Lecture notes: an antibody Fv against a bacterial SPOR domain

The target is an SPOR domain-containing protein from Bradyrhizobium, and the binder is an antibody Fv made of a VH and a VL chain, each numbered sequentially from its first residue.

Target sequence: MKTAFTAWGQYPAATQAAPGAPDGNDSTGSYVVQVSSQRSEADAQASYKVLQDKFPGVLGAWAPIITRADAGTNGVFYRAAVGPFKTADEASQFCGTLKAAGGQCVVQRN

Starting binder: VH: QVQLVQSGAEVKKPGSSVKVSCEASGVKFSTQRFSWVRQAPGQGLEWMGGIIVKFNKTNYAQKFQGRVTITADGLTSTVYMELSRLRSEDTAVYFCARDKVERGGTSLYIDIWGQGTMVTVSA VL: DIQMTQSPSSLSASVGDRVTITCRASQSVSDRLNWYQQKPGKAPSLLIFSASKRQSGVPSRFSGSGSGTDFTLTISSLQPEDFATYYCQQSRYPLYTFGQGTKVEIK

Structure prediction before any mutation:
């Protein structure tokens, strides 16, 4: 269960789909590691570049995956993420590597 | 201690493909990052692409995008570079190299190089 | 792509000379700049990483400086084994690029 985001933006999971959302759709095989959440696509792109410069060994090889999310009463936000990863374990290992370097992240089903 | 040993020289015709191997020893292969760098006769070094083995993550220089494929085989501790649709200007020495990431993920550099593989593309 | 331009392209020097090679990036690479030495017929070898940090086993006569776009490799007293080609390389982005090289020849 995640409800916290990075210092780049706090978007509570409370406006996301219920816990029974399609977490079992493993046929798509996609997991991502969210590293930023912002109010515009431009800010999401910019924050990702800042993170790449701060953590080049971890993030430098990865282009951002920018997605728009409608969080209902919390409004629209844009997520910057890394991936896709085939398994949740791979995504968790990546997020762990970023956290060990001093970053923040959340594993999400894509 | 750490060694990168590459496959032998190759002579190829234009339009064909070449696949160069690079066997790594003295290191835990799954944690490594590798680059491929080429050098045409009398010319400088040119980065072609790289791979992060743990995540099978590849990146390619724009010039080679669509012609180069870098793969890794954990069972044999071997990285491969395949270059397709060869032309005479692809005649070069091809180096594999180990990328080192300094602690905290802040610095990247190549610290170990293979011996190089000469690929000659005769027109 | 970030373009890396070395200056000069070649130089002639004598043993004992102080040699300075510059490298300019087309945009900031912060301190993510490495220097390599290559002798004829051999693979390159690392000299300097992170702009100024000397690799283990590299003689103290080699030093690097700079950040952002302008970088310098200095050889304080050239030795016979230092006649080689020197390359800078930026490593800030996943699309790493090398300078064109600087050949240091005996005068």
């Amino acid at each position: 269960m995640k409800t916290a985001f990075t210092a780049w933006g706090q978007y509570p999971a409370a406006t996301q789909a219920a816990p029974g959302a399609p977490d079992g759709n493993d046929s798509t095989g996609s997991y991502v590691v969210q590293v930023s959440s912002q109010r515009s696509e431009a800010d999401a792109q910019a924050s990702y570049k800042v993170l790449q410069d701060k953590f080049p060994g971890v993030l430098g090889a990865w282009a951002p995956i920018i997605t728009r999310a409608d969080a209902g009463t919390n409004g629209v936000f844009y997520r910057a993420a890394v991936g896709p990863f085939k398994t949740a374990d791979e995504a968790s290992q990546f997020c762990g590597t970023l956290k060990a370097a001093g970053g923040q992240c959340v594993v999400q089903r894509n | 201690q750490v060694q990168l040993v590459q496959s032998g020289a190759e002579v190829k015709k234009p339009g064909s493909s070449v696949k160069v191997s690079c066997e790594a020893s003295g290191v835990k292969f799954s944690t490594q990052r590798f680059s491929w760098v080429r050098q045409a006769p009398g010319q400088g070094l040119e980065w072609m692409g790289g791979i992060i083995v743990k995540f099978n993550k590849t990146n390619y220089a724009q010039k080679f995008q669509g012609r180069v494929t870098i793969t890794a085989d954990g069972l044999t501790s071997t990285v491969y570079m395949e270059l397709s649709r060869l032309r005479s200007e692809d005649t070069a020495v091809y180096f594999c190299a180990r990328d080192k990431v300094e602690r905290g993920g802040t610095s990247l550099y190549i610290d170990i190089w293979g011996q190089g593989t000469m690929v000659t593309v005769s027109a | 792509d970030i373009q890396m331009t070395q200056s000069p392209s070649s130089l002639s020097a004598s043993v004992g000379d102080r040699v300075t090679i510059t490298c300019r990036a087309s945009q900031s690479v912060s301190d993510r700049l490495n220097w390599y030495q290559q002798k004829p017929g051999k693979a390159p070898s690392l000299l300097i990483f992170s702009a100024s940090k000397r690799q283990s086993g590299v003689p103290s006569r080699f030093s690097g400086s700079g950040s952002g776009t302008d970088f310098t490799l200095t050889i304080s007293s050239l030795q016979p084994e230092d006649f080689a080609t020197y390359y800078c390389q930026q490593s800030r982005y996943p699309l790493y690029t090398f300078g064109q090289g600087t050949k240091v020849e005996i005068k």

Nobody has measured binding here: the structures and the effects of every mutation are outputs of a structure prediction model.

The first mutant carries three VH mutations: F55Y in CDR-H2, and T106V and L108A in CDR-H3. Entry note: this variant is predicted to bind the target far less tightly than the baseline, which is the starting design. In the baseline, VH Phe55 packs against the target's Trp62, Phe85 and Phe94, VH Leu108 packs on Pro56 and Gly57, and VH Thr106 lightly touches Lys54 and Pro56. The model finds no reliable placement for the mutant, so its new contacts are unknown. One plausible reason is that tyrosine brings a polar hydroxyl to an aromatic patch, but the three mutations cannot be separated. The baseline stays.

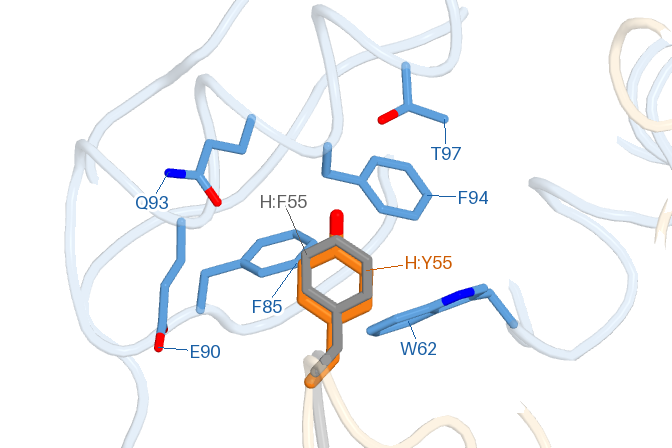
Close-up of VH F55Y, with the old side chain in gray, the new one in orange and target residues, including Trp62, Phe85 and Phe94, in blue. In every panel, a dashed line is a polar contact in that particular model; the text goes by what most predictions agree on, which may be fewer bonds.

The next mutant has four VH mutations: R33L in CDR-H1, F55L and N59H in CDR-H2, and G104S in CDR-H3. Against the baseline, it likely loses on binding, and by a wide margin. VH Arg33 uses its side chain to hydrogen-bond to the backbone of the target's Gly57, while VH Asn59 does the same to Ala61 and also packs on it. VH Phe55 fills the aromatic patch, and VH Gly104 only grazes Ala101. With no dependable pose for the mutant, the cause is open, though leucine's inability to replace arginine's hydrogen bond may contribute. The starting design remains the baseline.

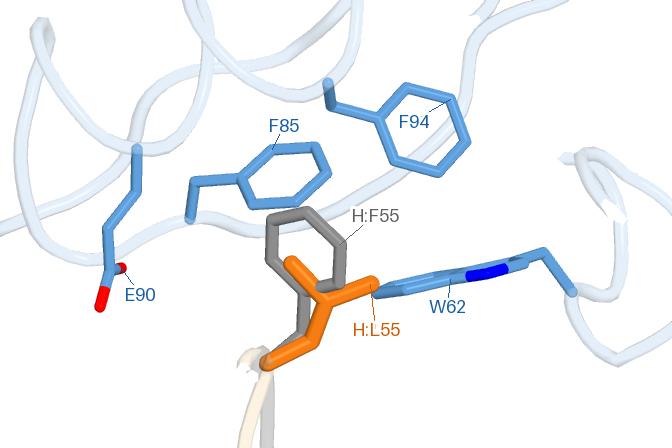
Close-up of VH F55L, laid onto the earlier design's pose, with the target's Trp62, Phe85 and Phe94.

Now VH takes I52R in CDR-H2 together with G104R and L108I in CDR-H3. It seems, from the prediction, that this mutant binds the target less strongly than the baseline. VH Ile52 makes slight contact with the target's Ala61 and Trp62, Gly104 makes slight contact with Ala101, and Leu108 packs on Pro56 and Gly57. How the replacements sit is unresolved. Two long, charged arginines at positions that held a greasy side chain and no side chain at all may be hard to accommodate, but this is only an inference about a combined change. The baseline is unchanged.

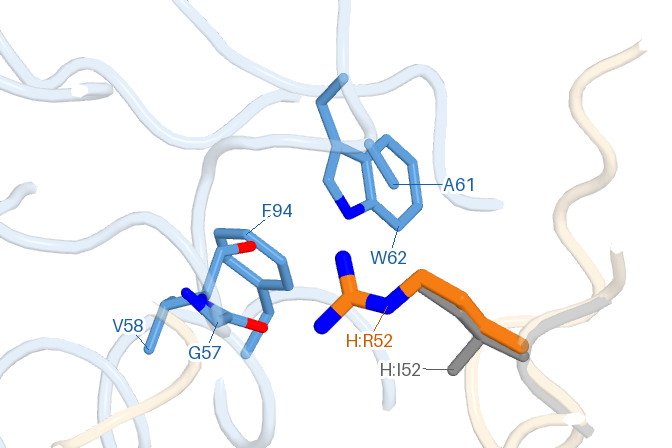
Close-up of VH I52R, laid onto the earlier design's pose, near the target's Ala61 and Trp62.

A single mutation follows: VH R33T, in CDR-H1. In this binder, the model expects R33T to reduce binding greatly. The arginine's side chain hydrogen-bonds to the backbone of the target's Gly57. Threonine is polar but much shorter, so it probably cannot reach the same partner. The mutant's own pose is uncertain, yet because nothing else changes, the predicted loss belongs to this position. The baseline keeps Arg33.

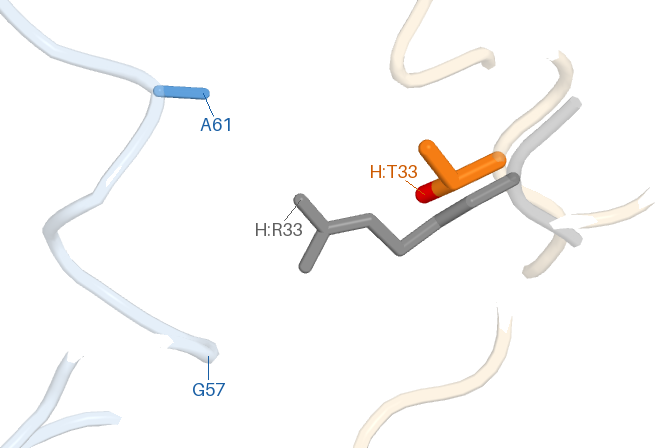
Close-up of VH R33T with the target's Gly57 and Ala61.

The next mutant combines VH G104Y in CDR-H3 with two VL mutations, S30Y in CDR-L1 and P94L in CDR-L3. This variant is predicted to bind the target much worse. In the baseline, VL Pro94 packs on the target's Gly60 and Ala61, VH Gly104 makes only a light contact with Ala101, and VL Ser30 has no steady contact. The model cannot settle the mutant's interface. All three replacements are larger, so crowding is a reasonable suspicion, but no one mutation can be blamed. The baseline stands.

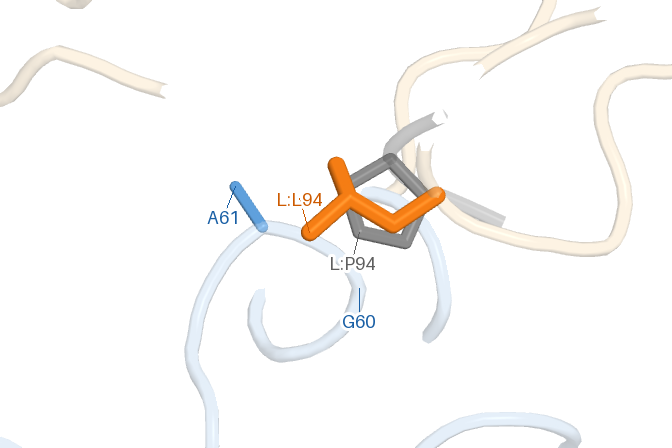
Close-up of VL P94L, laid onto the earlier design's pose, with the target's Gly60 and Ala61.

VH R33L now appears alone. Entry note: the R33L variant of this binder is predicted to bind the target far less tightly than the baseline. The same hydrogen bond to the backbone of the target's Gly57 is at stake. Leucine has some bulk, but its side chain cannot hydrogen-bond at all. Threonine is too short and leucine is nonpolar, so the two single mutations together suggest that arginine's combination of reach and polarity matters. The mutant's pose is not trustworthy enough to show what replaces the bond. Arg33 stays in the baseline.

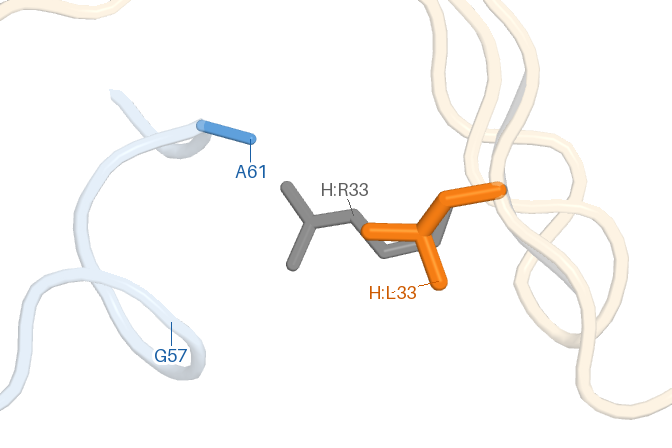
Close-up of VH R33L, laid onto the earlier design's pose, with the target's Gly57 and Ala61.

Three positions change next: VH N59V in CDR-H2, VH L108F in CDR-H3 and VL P94V in CDR-L3. Against the baseline, this mutant likely loses on binding, again by a large amount. VH Asn59 both hydrogen-bonds to the backbone of the target's Ala61 and packs on it. VL Pro94 packs on Gly60 and Ala61, and VH Leu108 on Pro56 and Gly57. Valine at 59 cannot make the side-chain hydrogen bond, which may be part of the problem. The mutant has no well-defined interface, and the mutations are not tested apart. The baseline does not move.

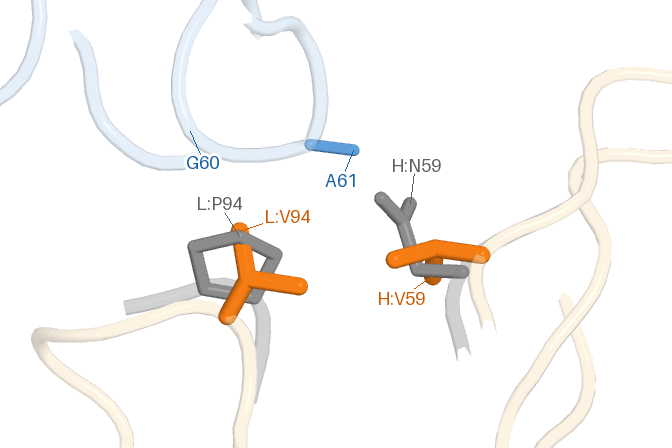
Close-up of VL P94V and VH N59V, laid onto the earlier design's pose, with the target's Gly60 and Ala61.

The next mutant has G104S, T106S and L108I in CDR-H3 of VH, plus Y93R in CDR-L3 of VL. It seems, by prediction, that this variant binds the target more strongly than the baseline. VL Tyr93 only grazes the target's Asp53, whereas Arg93 forms a salt bridge with it and a hydrogen bond to Gln52. Placing a positive charge beside an acidic residue is a likely contributor. VH Ile108 keeps its packing on Gly57 but not on Pro56, and Ser104 and Ser106 make only light contacts. The pose also shifts, and VL Arg32 gains a hydrogen bond to the backbone of Lys54. Credit is shared, and all four mutations enter the new baseline.

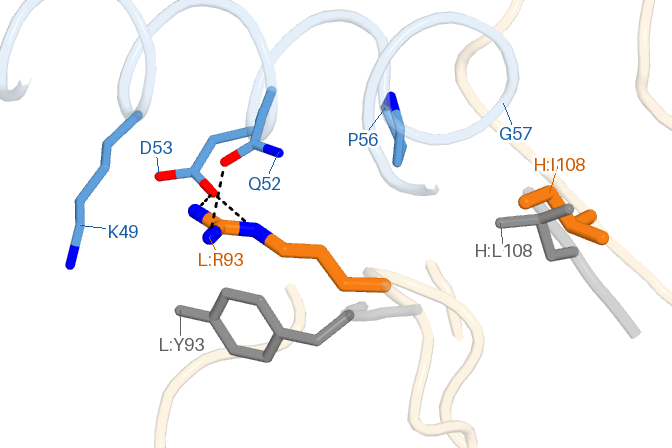
Close-up of VL Y93R and VH L108I with the target's Gln52, Asp53, Pro56 and Gly57.

From this baseline, VH takes N59S in CDR-H2, and VL takes R92Y and R93N in CDR-L3. In this binder, the model expects the set to reduce binding greatly. VL Arg92 and Arg93 both form salt bridges with the target's Asp53, and Arg93 also hydrogen-bonds to Gln52. Tyrosine and asparagine carry no positive charge, so losing both salt bridges is a plausible cause. The shorter serine at VH 59 may matter too, and without a firm pose the shares cannot be divided. The baseline keeps both arginines and Asn59.

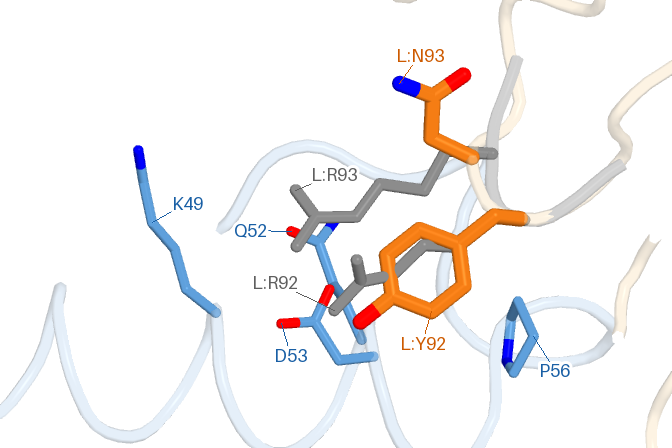
Close-up of VL R92Y and R93N, laid onto the earlier design's pose, with the target's Gln52 and Asp53.

Three more VH mutations come together: S30K and Q32E in CDR-H1, and K54M in CDR-H2. This variant is predicted to bind the target better. VH Lys54 makes only a light contact with the target's Gln93, while Met54 packs on it. Methionine's flexible, uncharged chain may suit that surface. Positions 30 and 32 have no steady target contact before or after, so their part is unclear. The pose shifts again, and VL Arg93 loses its hydrogen bond to Gln52. All three mutations join the baseline.

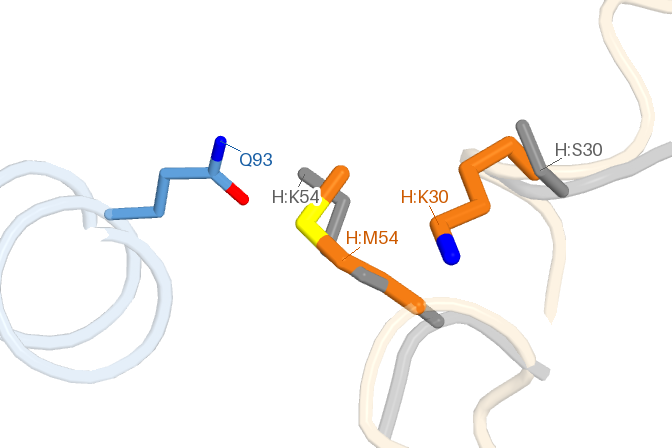
Close-up of VH K54M and S30K with the target's Gln93.

The next mutant pairs VH S104I in CDR-H3 with VL R32V in CDR-L1 and VL P94F in CDR-L3. Entry note: this variant is predicted to bind the target less tightly than the baseline. VL Arg32 hydrogen-bonds to the backbone of the target's Asp53 and packs on Pro56, and Val32 keeps neither contact. That loss is a likely contributor, since valine is short and nonpolar. VL Phe94 still packs on Ala61 but no longer on Gly60, and VH Ile104 loses the light contacts of Ser104 with Phe55 and Ala101. VL Arg92 gains packing on Asp53, which evidently does not compensate in the prediction. The baseline is retained.

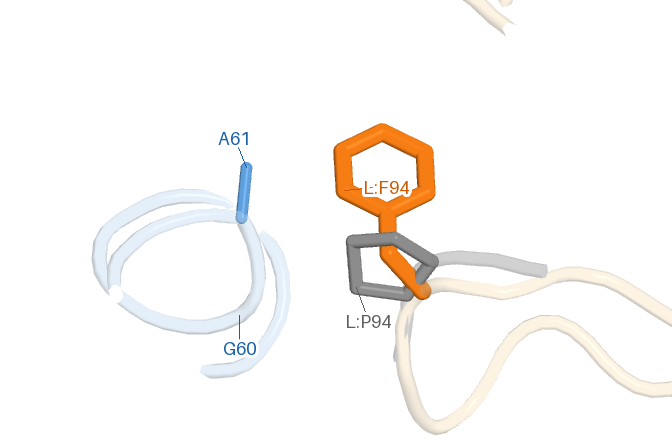
Close-up of VL P94F with the target's Gly60 and Ala61.

Now VH carries N59Y in CDR-H2 and S104G in CDR-H3, and VL carries R92K and R93H in CDR-L3. Against the baseline, this mutant likely loses on binding by a wide margin. VH Asn59 holds the backbone of the target's Ala61, and VL Arg92 holds Asp53 through a salt bridge. VL Arg93 here lies near Lys49, a like charge. Tyrosine is much bulkier than asparagine and may not fit the same spot, but the model offers no clear pose and four changes are entangled. The baseline carries on as before.

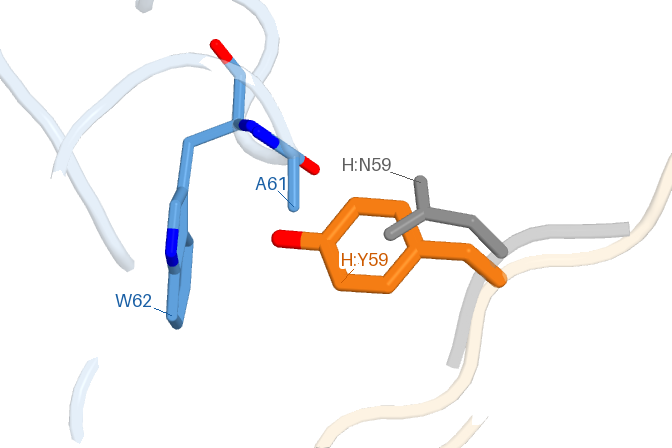
Close-up of VH N59Y, laid onto the earlier design's pose, with the target's Ala61 and Trp62.

A lone mutation comes next: VH E102N, in CDR-H3. It seems, according to the model, that the E102N variant binds the target more strongly than the baseline. Neither glutamate nor asparagine has a steady target contact, so the contacts do not explain the gain. The mutation removes a negative charge, but how that would help is not visible. As a single change, it does earn the predicted improvement, and Asn102 enters the baseline.

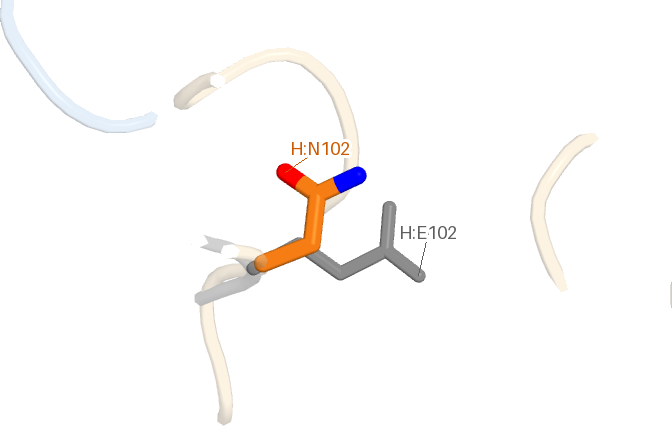
Close-up of VH E102N, where no target residue is close enough to be drawn.

The next mutant has V101I and R103K in CDR-H3 of VH, with K53S in CDR-L2 of VL. In this binder, the set is predicted to reduce binding. VH position 101 packs on the target's Gly57 with either residue, position 103 lightly touches Ala100 and Ala101 with either, and VL position 53 has no steady contact. The contacts look the same, so they give no reason for the loss. The baseline keeps Val101, Arg103 and VL Lys53.

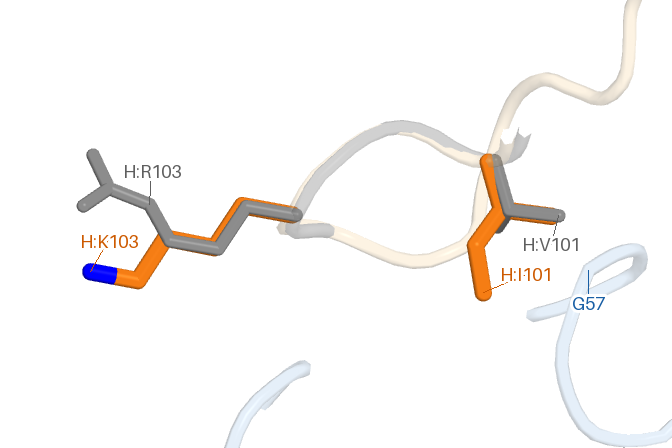
Close-up of VH V101I and R103K with the target's Gly57.

Next, VH takes F55L in CDR-H2 and G105I in CDR-H3, while VL takes R93K in CDR-L3. This variant is predicted to bind the target much worse. VH Phe55 now packs on the target's Trp62, Phe85, Gln93 and Phe94, VH Gly105 shares a backbone-to-backbone hydrogen bond with Gly57, and VL Arg93 forms a salt bridge with Asp53. Leucine lacks an aromatic ring to set against that patch, which may cost something. Lysine keeps the positive charge, so charge loss is not the explanation. No trustworthy pose separates the effects, and the baseline holds.

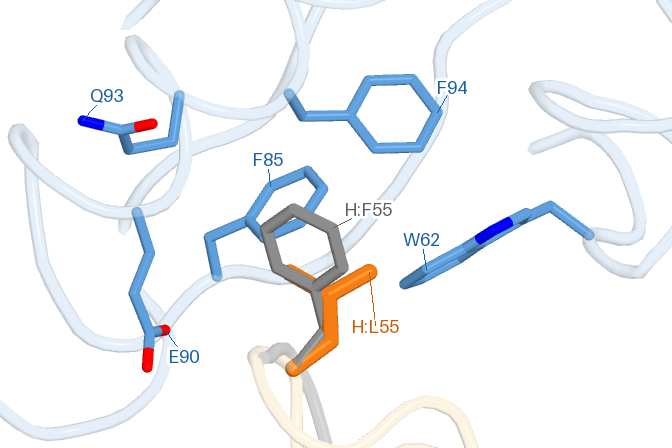
Close-up of VH F55L, laid onto the earlier design's pose, with the target's Trp62, Phe85, Gln93 and Phe94.

Four mutations follow: M54A in CDR-H2 and S104V and G105N in CDR-H3 of VH, with R32M in CDR-L1 of VL. Entry note: this variant is predicted to bind the target far less tightly than the baseline. VH Met54 packs on the target's Gln93, Gly105 makes its backbone hydrogen bond with Gly57, Ser104 makes light contacts, and VL Arg32 hydrogen-bonds to the backbone of Asp53. Methionine at VL 32 cannot supply arginine's hydrogen bond, a possible factor among several. The mutant's arrangement remains undefined. The baseline is kept.

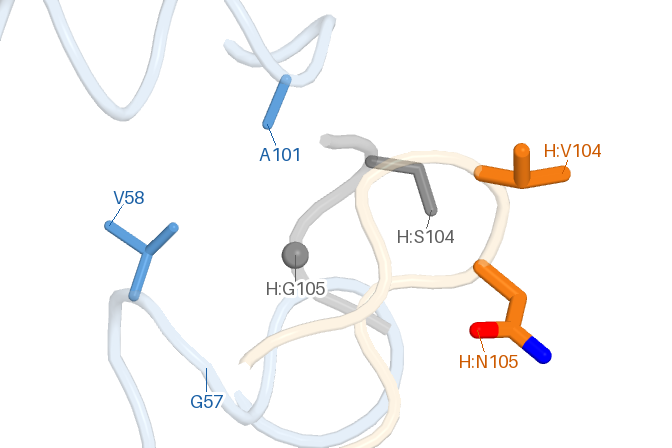
Close-up of VH G105N and S104V, laid onto the earlier design's pose, with the target's Gly57 and Ala101.

The last mutant changes VH only: R33F in CDR-H1, and S106R and I108L in CDR-H3. Against the baseline, it likely loses on binding, and heavily. VH Arg33 still hydrogen-bonds to the backbone of the target's Gly57, Ile108 packs on Pro56 and Gly57, and Ser106 lightly touches Lys54 and Pro56. Phenylalanine cannot make the hydrogen bond, which fits the two single mutations at position 33, although the other changes may add to the loss. Again the model commits to no pose.

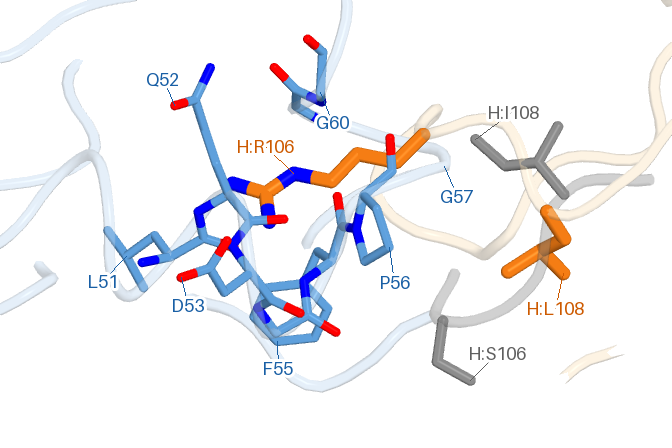
Close-up of VH S106R and I108L, laid onto the earlier design's pose, with target residues including Lys54, Pro56 and Gly57.

The overall best is therefore the E102N mutant, which also carries the mutations of the two earlier improved baselines. It is predicted to bind far better than the starting design.

Final binder: VH: QVQLVQSGAEVKKPGSSVKVSCEASGVKFKTERFSWVRQAPGQGLEWMGGIIVMFNKTNYAQKFQGRVTITADGLTSTVYMELSRLRSEDTAVYFCARDKVNRSGSSIYIDIWGQGTMVTVSA VL: DIQMTQSPSSLSASVGDRVTITCRASQSVSDRLNWYQQKPGKAPSLLIFSASKRQSGVPSRFSGSGSGTDFTLTISSLQPEDFATYYCQQSRRPLYTFGQGTKVEIK

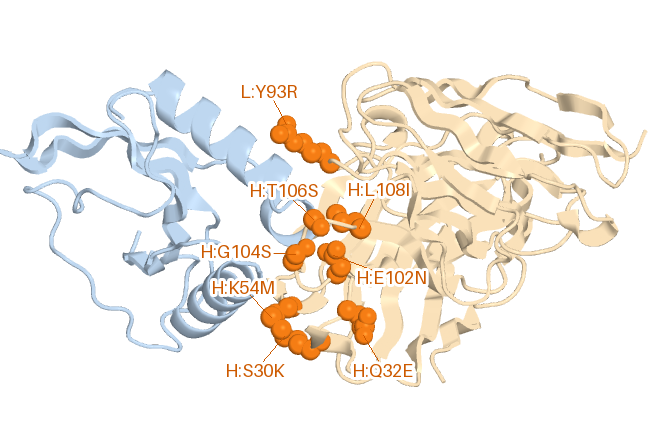
The whole final complex, with the target in pale blue, the binder in pale orange and the side chains that differ from the start as orange spheres.

What does this target want from a binder? The clearest answer is at VH 33, where the predictions favor a long side chain that can hydrogen-bond to the backbone of the target's Gly57. Arginine does this, and both threonine and leucine lose heavily on their own. At VH 55, keep phenylalanine against Trp62, Phe85 and Phe94, since tyrosine and leucine appear only in losing sets. At VH 59, keep asparagine, which both hydrogen-bonds to and packs on Ala61. Histidine, valine, serine and tyrosine all sit in losing sets, so the evidence there is consistent but not isolated.

On VL, the predictions favor arginines at 32, 92 and 93 around the target's Asp53, with 32 reaching its backbone and the other two its charge. Pro94 is best left packing on Gly60 and Ala61. In CDR-H3, keep Gly105 for its backbone bond to Gly57, and a medium-sized greasy residue at 108. Isoleucine is in the best design but also in one losing set, so it is no guarantee. Serine at 104 looks safer than a bulky residue, and methionine at 54 packs well on Gln93, though both arrived in company. Asn102 helps by itself in the prediction, for reasons the contacts do not show. Above all, avoid trading away the polar groups that hold the target's backbone at Gly57, Ala61 and Asp53.